# Editing a minibinder against a TraW domain protein

The target is the Type-F conjugative transfer system protein TraW N-terminal domain-containing protein from Legionellales.

Target sequence: MKRTNKRFLALILGLAFLLEPVSHAKNIGQYGQTFPVREEDIRKVIMNKLNALQQSGDLEHVQRDLEQKAARQAMRPHPLALSTTRTPKTFRISPAVTVSHDIWTPDGYLIAKAGTRINPFERVHFLKTLIFFNADDARQVAWVKNHYTDFKHVKFILTGGDVRVAAELFGRIYFDVNGIISSRLQLQHVPSIVSQVGLDWQIKEIGVNDE

Starting binder, 63 residues: DEEELQLFAAIYAAFYEDDDPDKSPPPVPDPDDPNPAIFALDTEEGRRRLRAAYLAFLKKILS

Predicted complex (target, then binder):
Amino acid sequence: MKRTNKRFLALILGLAFLLEPVSHAKNIGQYGQTFPVREEDIRKVIMNKLNALQQSGDLEHVQRDLEQKAARQAMRPHPLALSTTRTPKTFRISPAVTVSHDIWTPDGYLIAKAGTRINPFERVHFLKTLIFFNADDARQVAWVKNHYTDFKHVKFILTGGDVRVAAELFGRIYFDVNGIISSRLQLQHVPSIVSQVGLDWQIKEIGVNDE
Amino acid sequence: DEEELQLFAAIYAAFYEDDDPDKSPPPVPDPDDPNPAIFALDTEEGRRRLRAAYLAFLKKILS
Repeated sequence: MKRTNKRFLALILGLAFLLEPVSHAKNIGQYGQTFPVREEDIRKVIMNKLNALQQSGDLEHVQRDLEQKAARQAMRPHPLALSTTRTPKTFRISPAVTVSHDIWTPDGYLIAKAGTRINPFERVHFLKTLIFFNADDARQVAWVKNHYTDFKHVKFILTGGDVRVAAELFGRIYFDVNGIISSRLQLQHVPSIVSQVGLDWQIKEIGVNDE
Repeated sequence: DEEELQLFAAIYAAFYEDDDPDKSPPPVPDPDDPNPAIFALDTEEGRRRLRAAYLAFLKKILS
């Protein structure tokens, strides 16, 4: 049974969430770095508010609100800088690469010599269609929902929006965190439809106008 | 160059398997666990996983 993809995705997801707590050590300057007012005045105001909350017993409610806000922000990853497609465009990206150094199997067989050009699509077929869209844009959501009703061969990849809300509409949903996939595929606008055509990735940027 | 092939292998491995339409709908994310990121390529563990998928993919396309 081929379950490597699901286990691989689960491990990646776990690593991403584990790294969020490490950010605390690197966010030392969250307060007061760019204040336009005197820092001492702001510190005094903050301390007075904290003391009042502690005395009233409201500090627990503030902590719960902060935890809920953090959970909501984790379900809404940072949106990518991909604008809405206005003018339809279709282009291709070759996945061919030139190997930078010799690649060996653990068994000691040479897989590829440095300088070799490899195009993966000469050996494998990518049967999925990737659909990149911004779930905060109702026009994009409506377009995707109306054109892709067969979820068997389609993968929905958000570039913006609430992942939980989108998952209720589309089922399994992915997010291109930090734009790693979309930048490599040279996407500039969404919705974008990505599939294999011959030896290339084909990207169709789809116009979603109200007119 | 090798980073491009590694990313291709990660895309291929992540989305290659066909979802069976007879299975239950894809799970709704756990409200106490944020929705999964597709790839965490900016971490040491993410890069290690990508490298493993890359080597497995190369073995597949050259065998």

All structures and binding effects described here are computed, not measured.

## The first helix and the long loop

The first candidate is F8D, which swaps an aromatic ring in the binder's first helix for a small acid. The starting design cannot be placed reliably on the target, so Phe8 has no assignable partners. With F8D, predicted binding goes down. The placement stays uncertain, leaving no contacts to explain the drop, and the starting sequence remains the working design.

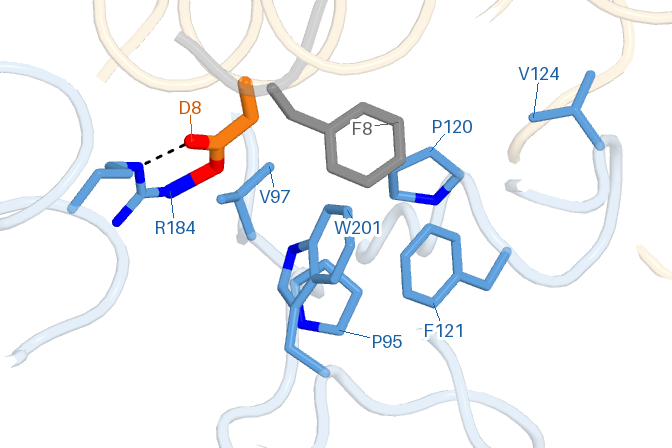
F8D with target Pro95, Phe121, Arg184 and Trp201, showing the old side chain in gray, the new one in orange and target residues in blue. Each close-up shows one of several predicted models, with close polar atoms joined by dashes; the discussion ignores those that don't recur across predictions.

Next, T43S removes a methyl group from binder Thr43, a loop residue whose partners are likewise unknown. Should this edit be made, recognition of the target is expected to continue about unaltered. There is still no dependable binding pose, and Thr43 stays.

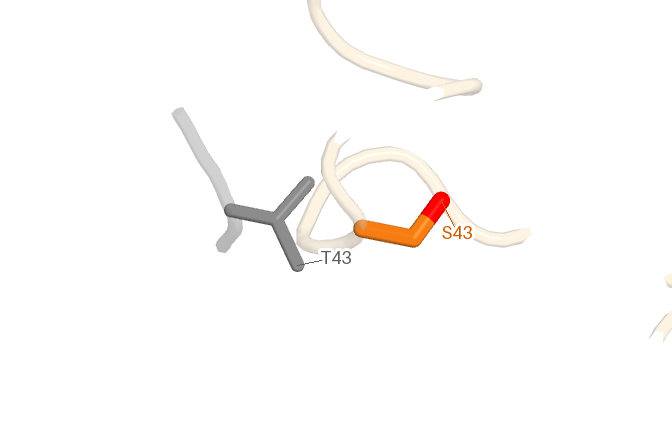
T43S, with the old binder laid onto the new pose and no target residue close enough to draw.

Y16N puts a small amide in place of binder Tyr16, just past the first helix and also without defined contacts. The prediction marks this edit as strongly affinity-enhancing. The binder now takes a definite pose, with Asn16 hydrogen bonding to the backbone of target His125 and Leu127 and resting against Phe126. A short amide can both donate and accept hydrogen bonds, which probably suits this target loop better than a bulky ring. Y16N enters the working design.

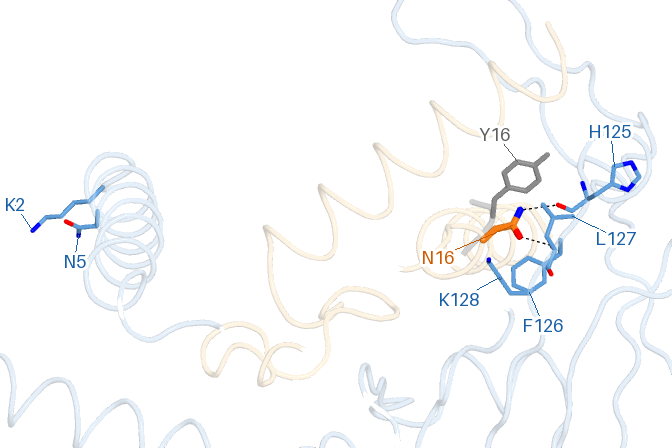
Y16N with target His125, Phe126, Leu127 and Lys128.

## Along the loop to the second helix

Q6M+P26I+N35S changes three binder residues. Gln6, in the first helix, has no lasting target contact. In the loop, Pro26 grazes target Arg172, while Asn35 hydrogen bonds to the backbone of target Phe175 and lies against it and Val177. The combination is predicted to be favorable for binding and is kept.

In a shifted pose, Met6 remains free, Ser35 only brushes target Met75 and Val163, and binder Ile26 and Pro29 both meet target Tyr174. Nonpolar packing around that ring may outweigh the lost contacts, but no single edit can take the credit.

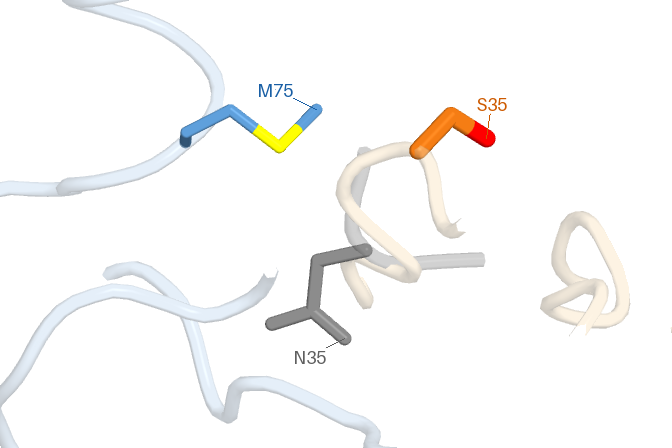
N35S with target Met75, the old binder laid onto the new pose.

F39P replaces binder Phe39, a loop residue lying against target Ile180 and Ile181. This mutant is computed to be probably affinity-reducing. Pro39 holds no steady contact, the pose moves, and binder Ala37 leaves target Tyr174. Either the lost hydrophobic cover or proline's constrained backbone could be responsible. Phe39 stays.

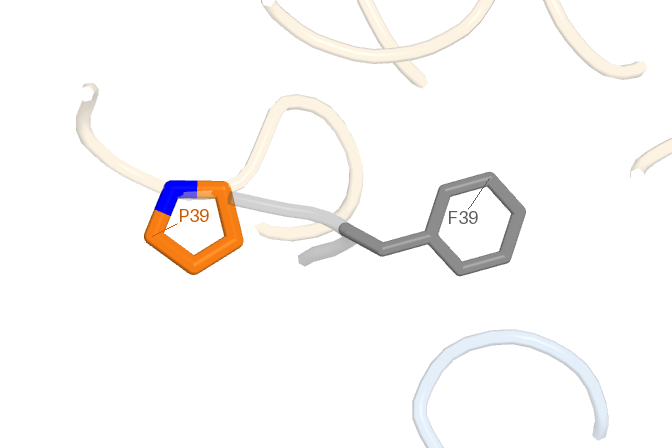
F39P, with the old binder laid onto the new pose and no target residue within drawing range.

L50V shortens Leu50 in the binder's second helix, a residue with no persistent target contact. Its predicted effect on binding is favorable, and it is carried forward. Val50 makes no steady contact either, although binder Ile38 gains target Val163 and binder Pro29 loses target Tyr174. The benefit is presumably indirect, since these contacts do not explain it.

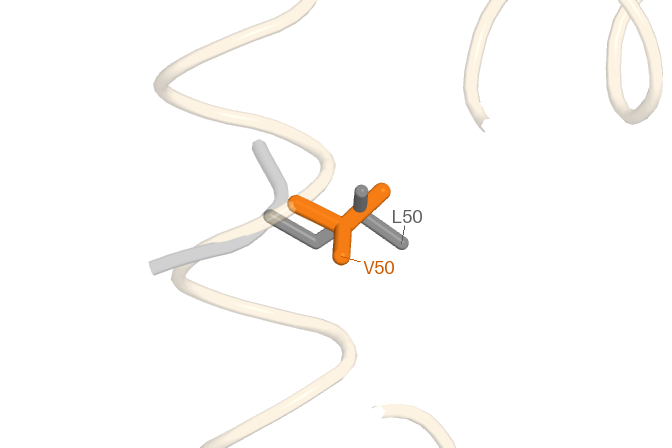
L50V, with no target residue near enough to show.

## The hydrophobic patch and its polar rim

F8D+N16P+P34D reaches across the interface. Binder Phe8 sits among target Pro95, Pro120, Phe121, Val124 and Trp201. Binder Asn16 bonds to the target backbone, and binder Pro34 skims target Arg172. With these edits, predicted binding goes down sharply, and none is kept.

The pose shifts, and Asp8 forms a salt bridge with target Arg184 and a hydrogen bond to Trp201. Pro16 only grazes target Lys128, and Asp34 has no stable partner. The new polar contacts probably cannot repay the loss of the ring and of Asn16's hydrogen bonds. F8D was also unfavorable alone, but its share here is unknown.

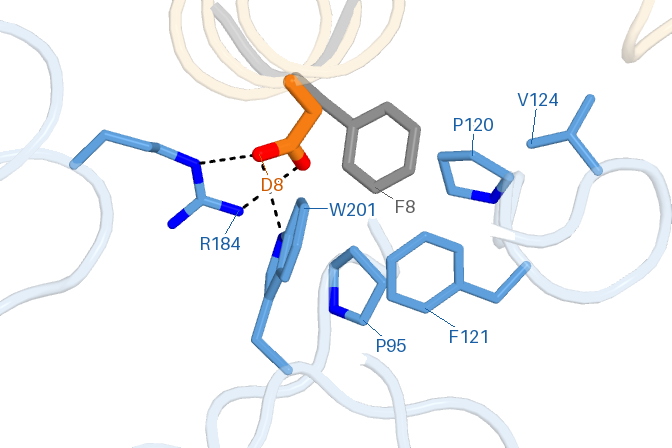
F8D with target Pro95, Pro120, Phe121, Val124, Arg184 and Trp201.

I11L+P29Q+P36I alters binder Ile11, which reaches from the first helix to target Phe126, Ile181, Leu185 and Trp201. It also replaces loop residues Pro29 and Pro36, which touch target Arg172 and Val163 respectively. Should these edits be made, recognition is predicted to deteriorate greatly, so they are dropped.

Leu11 retains only target Phe126 and Ile181, and Gln29 loses its hold, while Ile36 adds target Met75 and Arg164. Leucine's different branching may fit the patch less well, though the two proline replacements could matter as much.

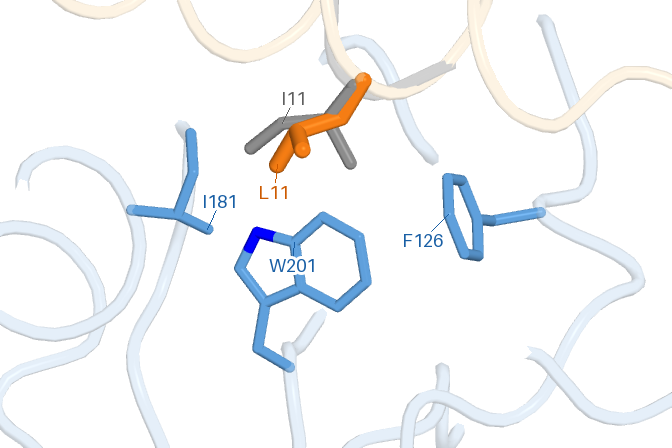
I11L with target Phe126, Ile181 and Trp201, the old binder laid onto the new pose.

E17F puts a ring at binder Glu17, a loop residue with no steady partner at this stage. The prediction labels it affinity-reducing. Phe17 bonds to target Lys155 only through its backbone. As the pose shifts, binder Ala37 loses a backbone hydrogen bond to target Ile173. The ring seems to find nothing to bury itself against near the target's lysines, and Glu17 stays.

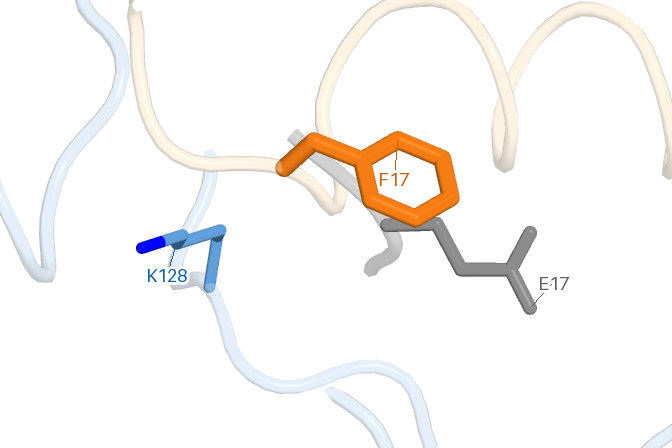
E17F with target Lys128.

F15D replaces binder Phe15, which ends the first helix and nestles among target Phe126, Leu130, Lys155, Ile157, Tyr174 and Ile181. The edit is modelled as highly unfavorable for binding. In an altered pose, Asp15 touches target Phe126 and Lys128 and bonds to the backbone of Leu127 and Lys128, while binder Asn16 loses its bond to target His125. A small acid likely leaves this mostly nonpolar pocket unfilled and disturbs its neighbor. Phe15 is retained.

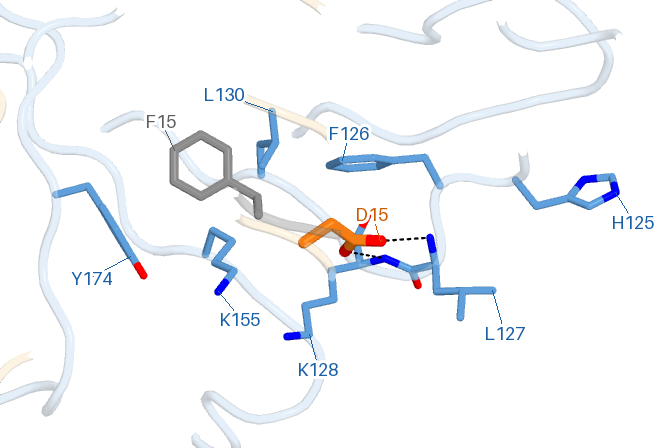
F15D with target Phe126, Leu127, Lys128, Leu130, Lys155 and Tyr174.

I11W+I61M+L62V enlarges binder Ile11 in the hydrophobic patch and changes the end of the second helix, where Ile61 contacts target Arg123 and Leu62 contacts target Ile111. The predicted classification is affinity-reducing, and the set is discarded.

The pose moves, leaving Trp11 against target Ile181 and Arg184 but away from Phe126, Leu185 and Trp201. Met61 and Val62 add contacts, yet binder Ala37 loses its backbone bonds to target Ile173 and Phe175. Tryptophan, like leucine, may be a poorer shape here than isoleucine, although neither is tested alone.

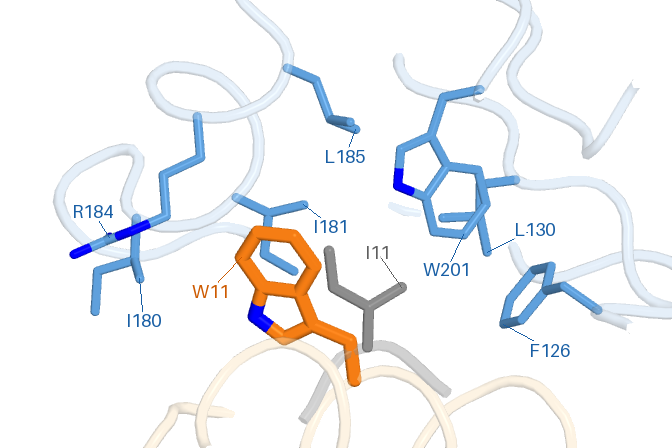
I11W with target Phe126, Ile181, Arg184, Leu185 and Trp201.

## The loop near target Val163

P34E introduces an acid at binder Pro34, which lightly touches target Arg172. Its computed effect on binding is unfavorable, so Pro34 stays. Glu34 merely brushes target Met75 and Arg164, the pose changes, and binder Asp19 loses its salt bridge to target Arg172. Proline may help shape this loop, which would also fit the result for the earlier candidate containing P34D.

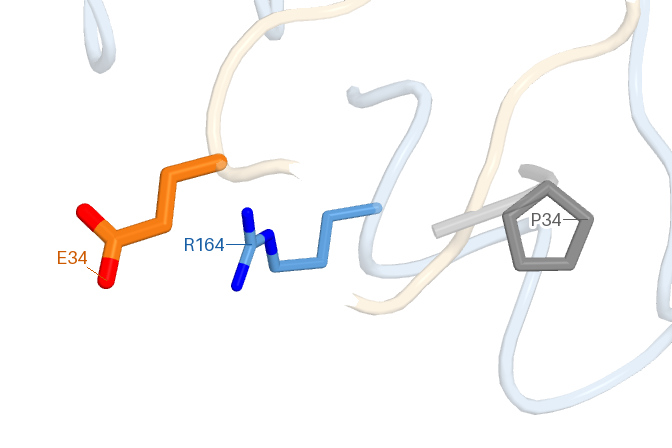
P34E with target Arg164, the old binder laid onto the new pose.

P36S replaces binder Pro36, which leans on target Val163. With this edit, predicted binding goes up, and it joins the working design. Ser36 has no lasting contact itself. Elsewhere, binder Val28 and the Pro29 backbone engage target Arg172, and binder Ile11 trades target Phe126 for Arg184, while binder Ile26 leaves target Tyr174. A more flexible backbone may let the loop settle more comfortably.

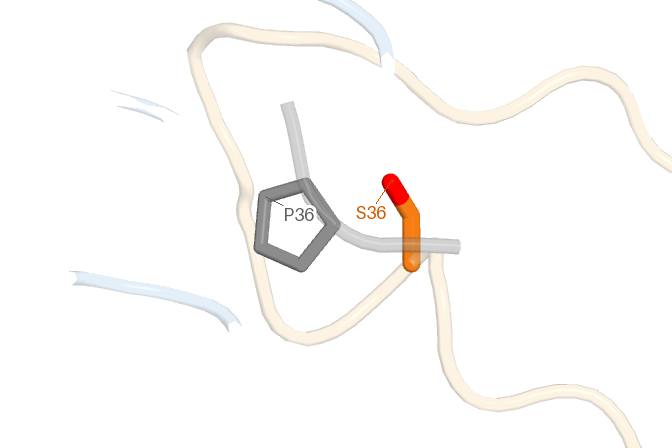
P36S, with the old binder laid onto the new pose and no target residue close enough to appear.

## The binder's N-terminus and the Lys128 loop of the target

D1W changes binder Asp1, whose backbone hydrogen bonds to that of target Thr98. Should it be made, recognition is expected to deteriorate. Trp1 spreads over target Val97 through Ser100 and Ile103, hydrogen bonding to Ser100. However, the backbone pairing disappears and binder Glu2 loses target Ile103. The broader contact apparently does not make up for what it displaces, and Asp1 stays.

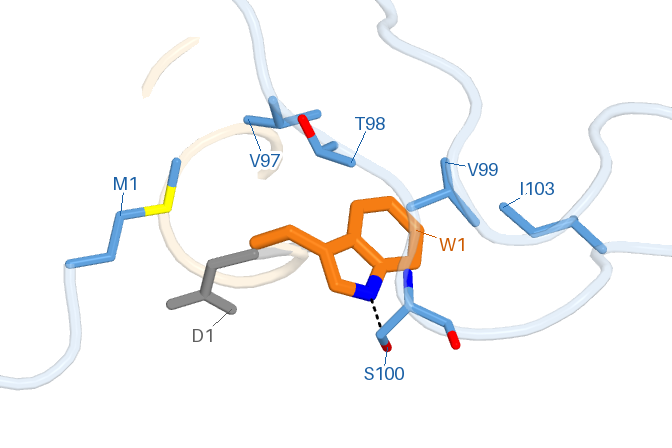
D1W with target Val97, Thr98, Val99, Ser100 and Ile103.

D18T neutralizes binder Asp18, a loop residue that forms a salt bridge with target Lys128. The prediction marks it as strongly affinity-reducing, and it is not kept. Thr18 finds no steady partner, and binder Ile11 loses target Arg184 and Leu185. The charge pair probably helps seat the first helix as well as the loop.

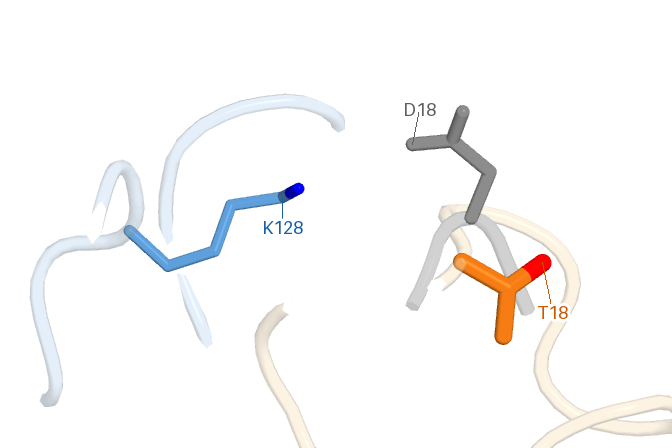
D18T with target Lys128.

## What this target wants

The best design overall carries Q6M+Y16N+P26I+N35S+P36S+L50V and is predicted to bind far better than the start, with a confidently modelled interface.

Final sequence: DEEELMLFAAIYAAFNEDDDPDKSPIPVPDPDDPSSAIFALDTEEGRRRVRAAYLAFLKKILS

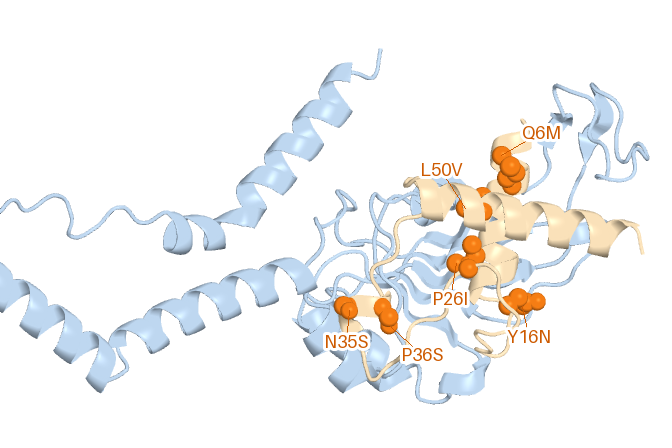
The whole final complex, with the target in pale blue, the binder in pale orange and side chains that differ from the start as orange spheres.

The predictions favor a first helix with a closely fitted hydrophobic face. Binder Phe8 supplies a ring against target Phe121 and Trp201, Ile11 a branched side chain against target Ile181 and Leu185, and Phe15 a ring among target Phe126, Leu130 and Tyr174. Just beyond the helix, they favor short polar groups: the Asn16 amide for the target backbone and the Asp18 acid for target Lys128.

Further along the binder, they favor Pro34, Ser36, Val50 and probably Phe39, with the Ala37 backbone paired to target Phe175. Several of these preferences seem to work through the binder's shape more than through direct contact.

They disfavor acids at binder positions 8, 15 and 34, large aromatics at 1 and 17, and loss of the charge at 18. Replacing Ile11 or putting proline at 16 also looks risky, although that evidence comes only from combined edits.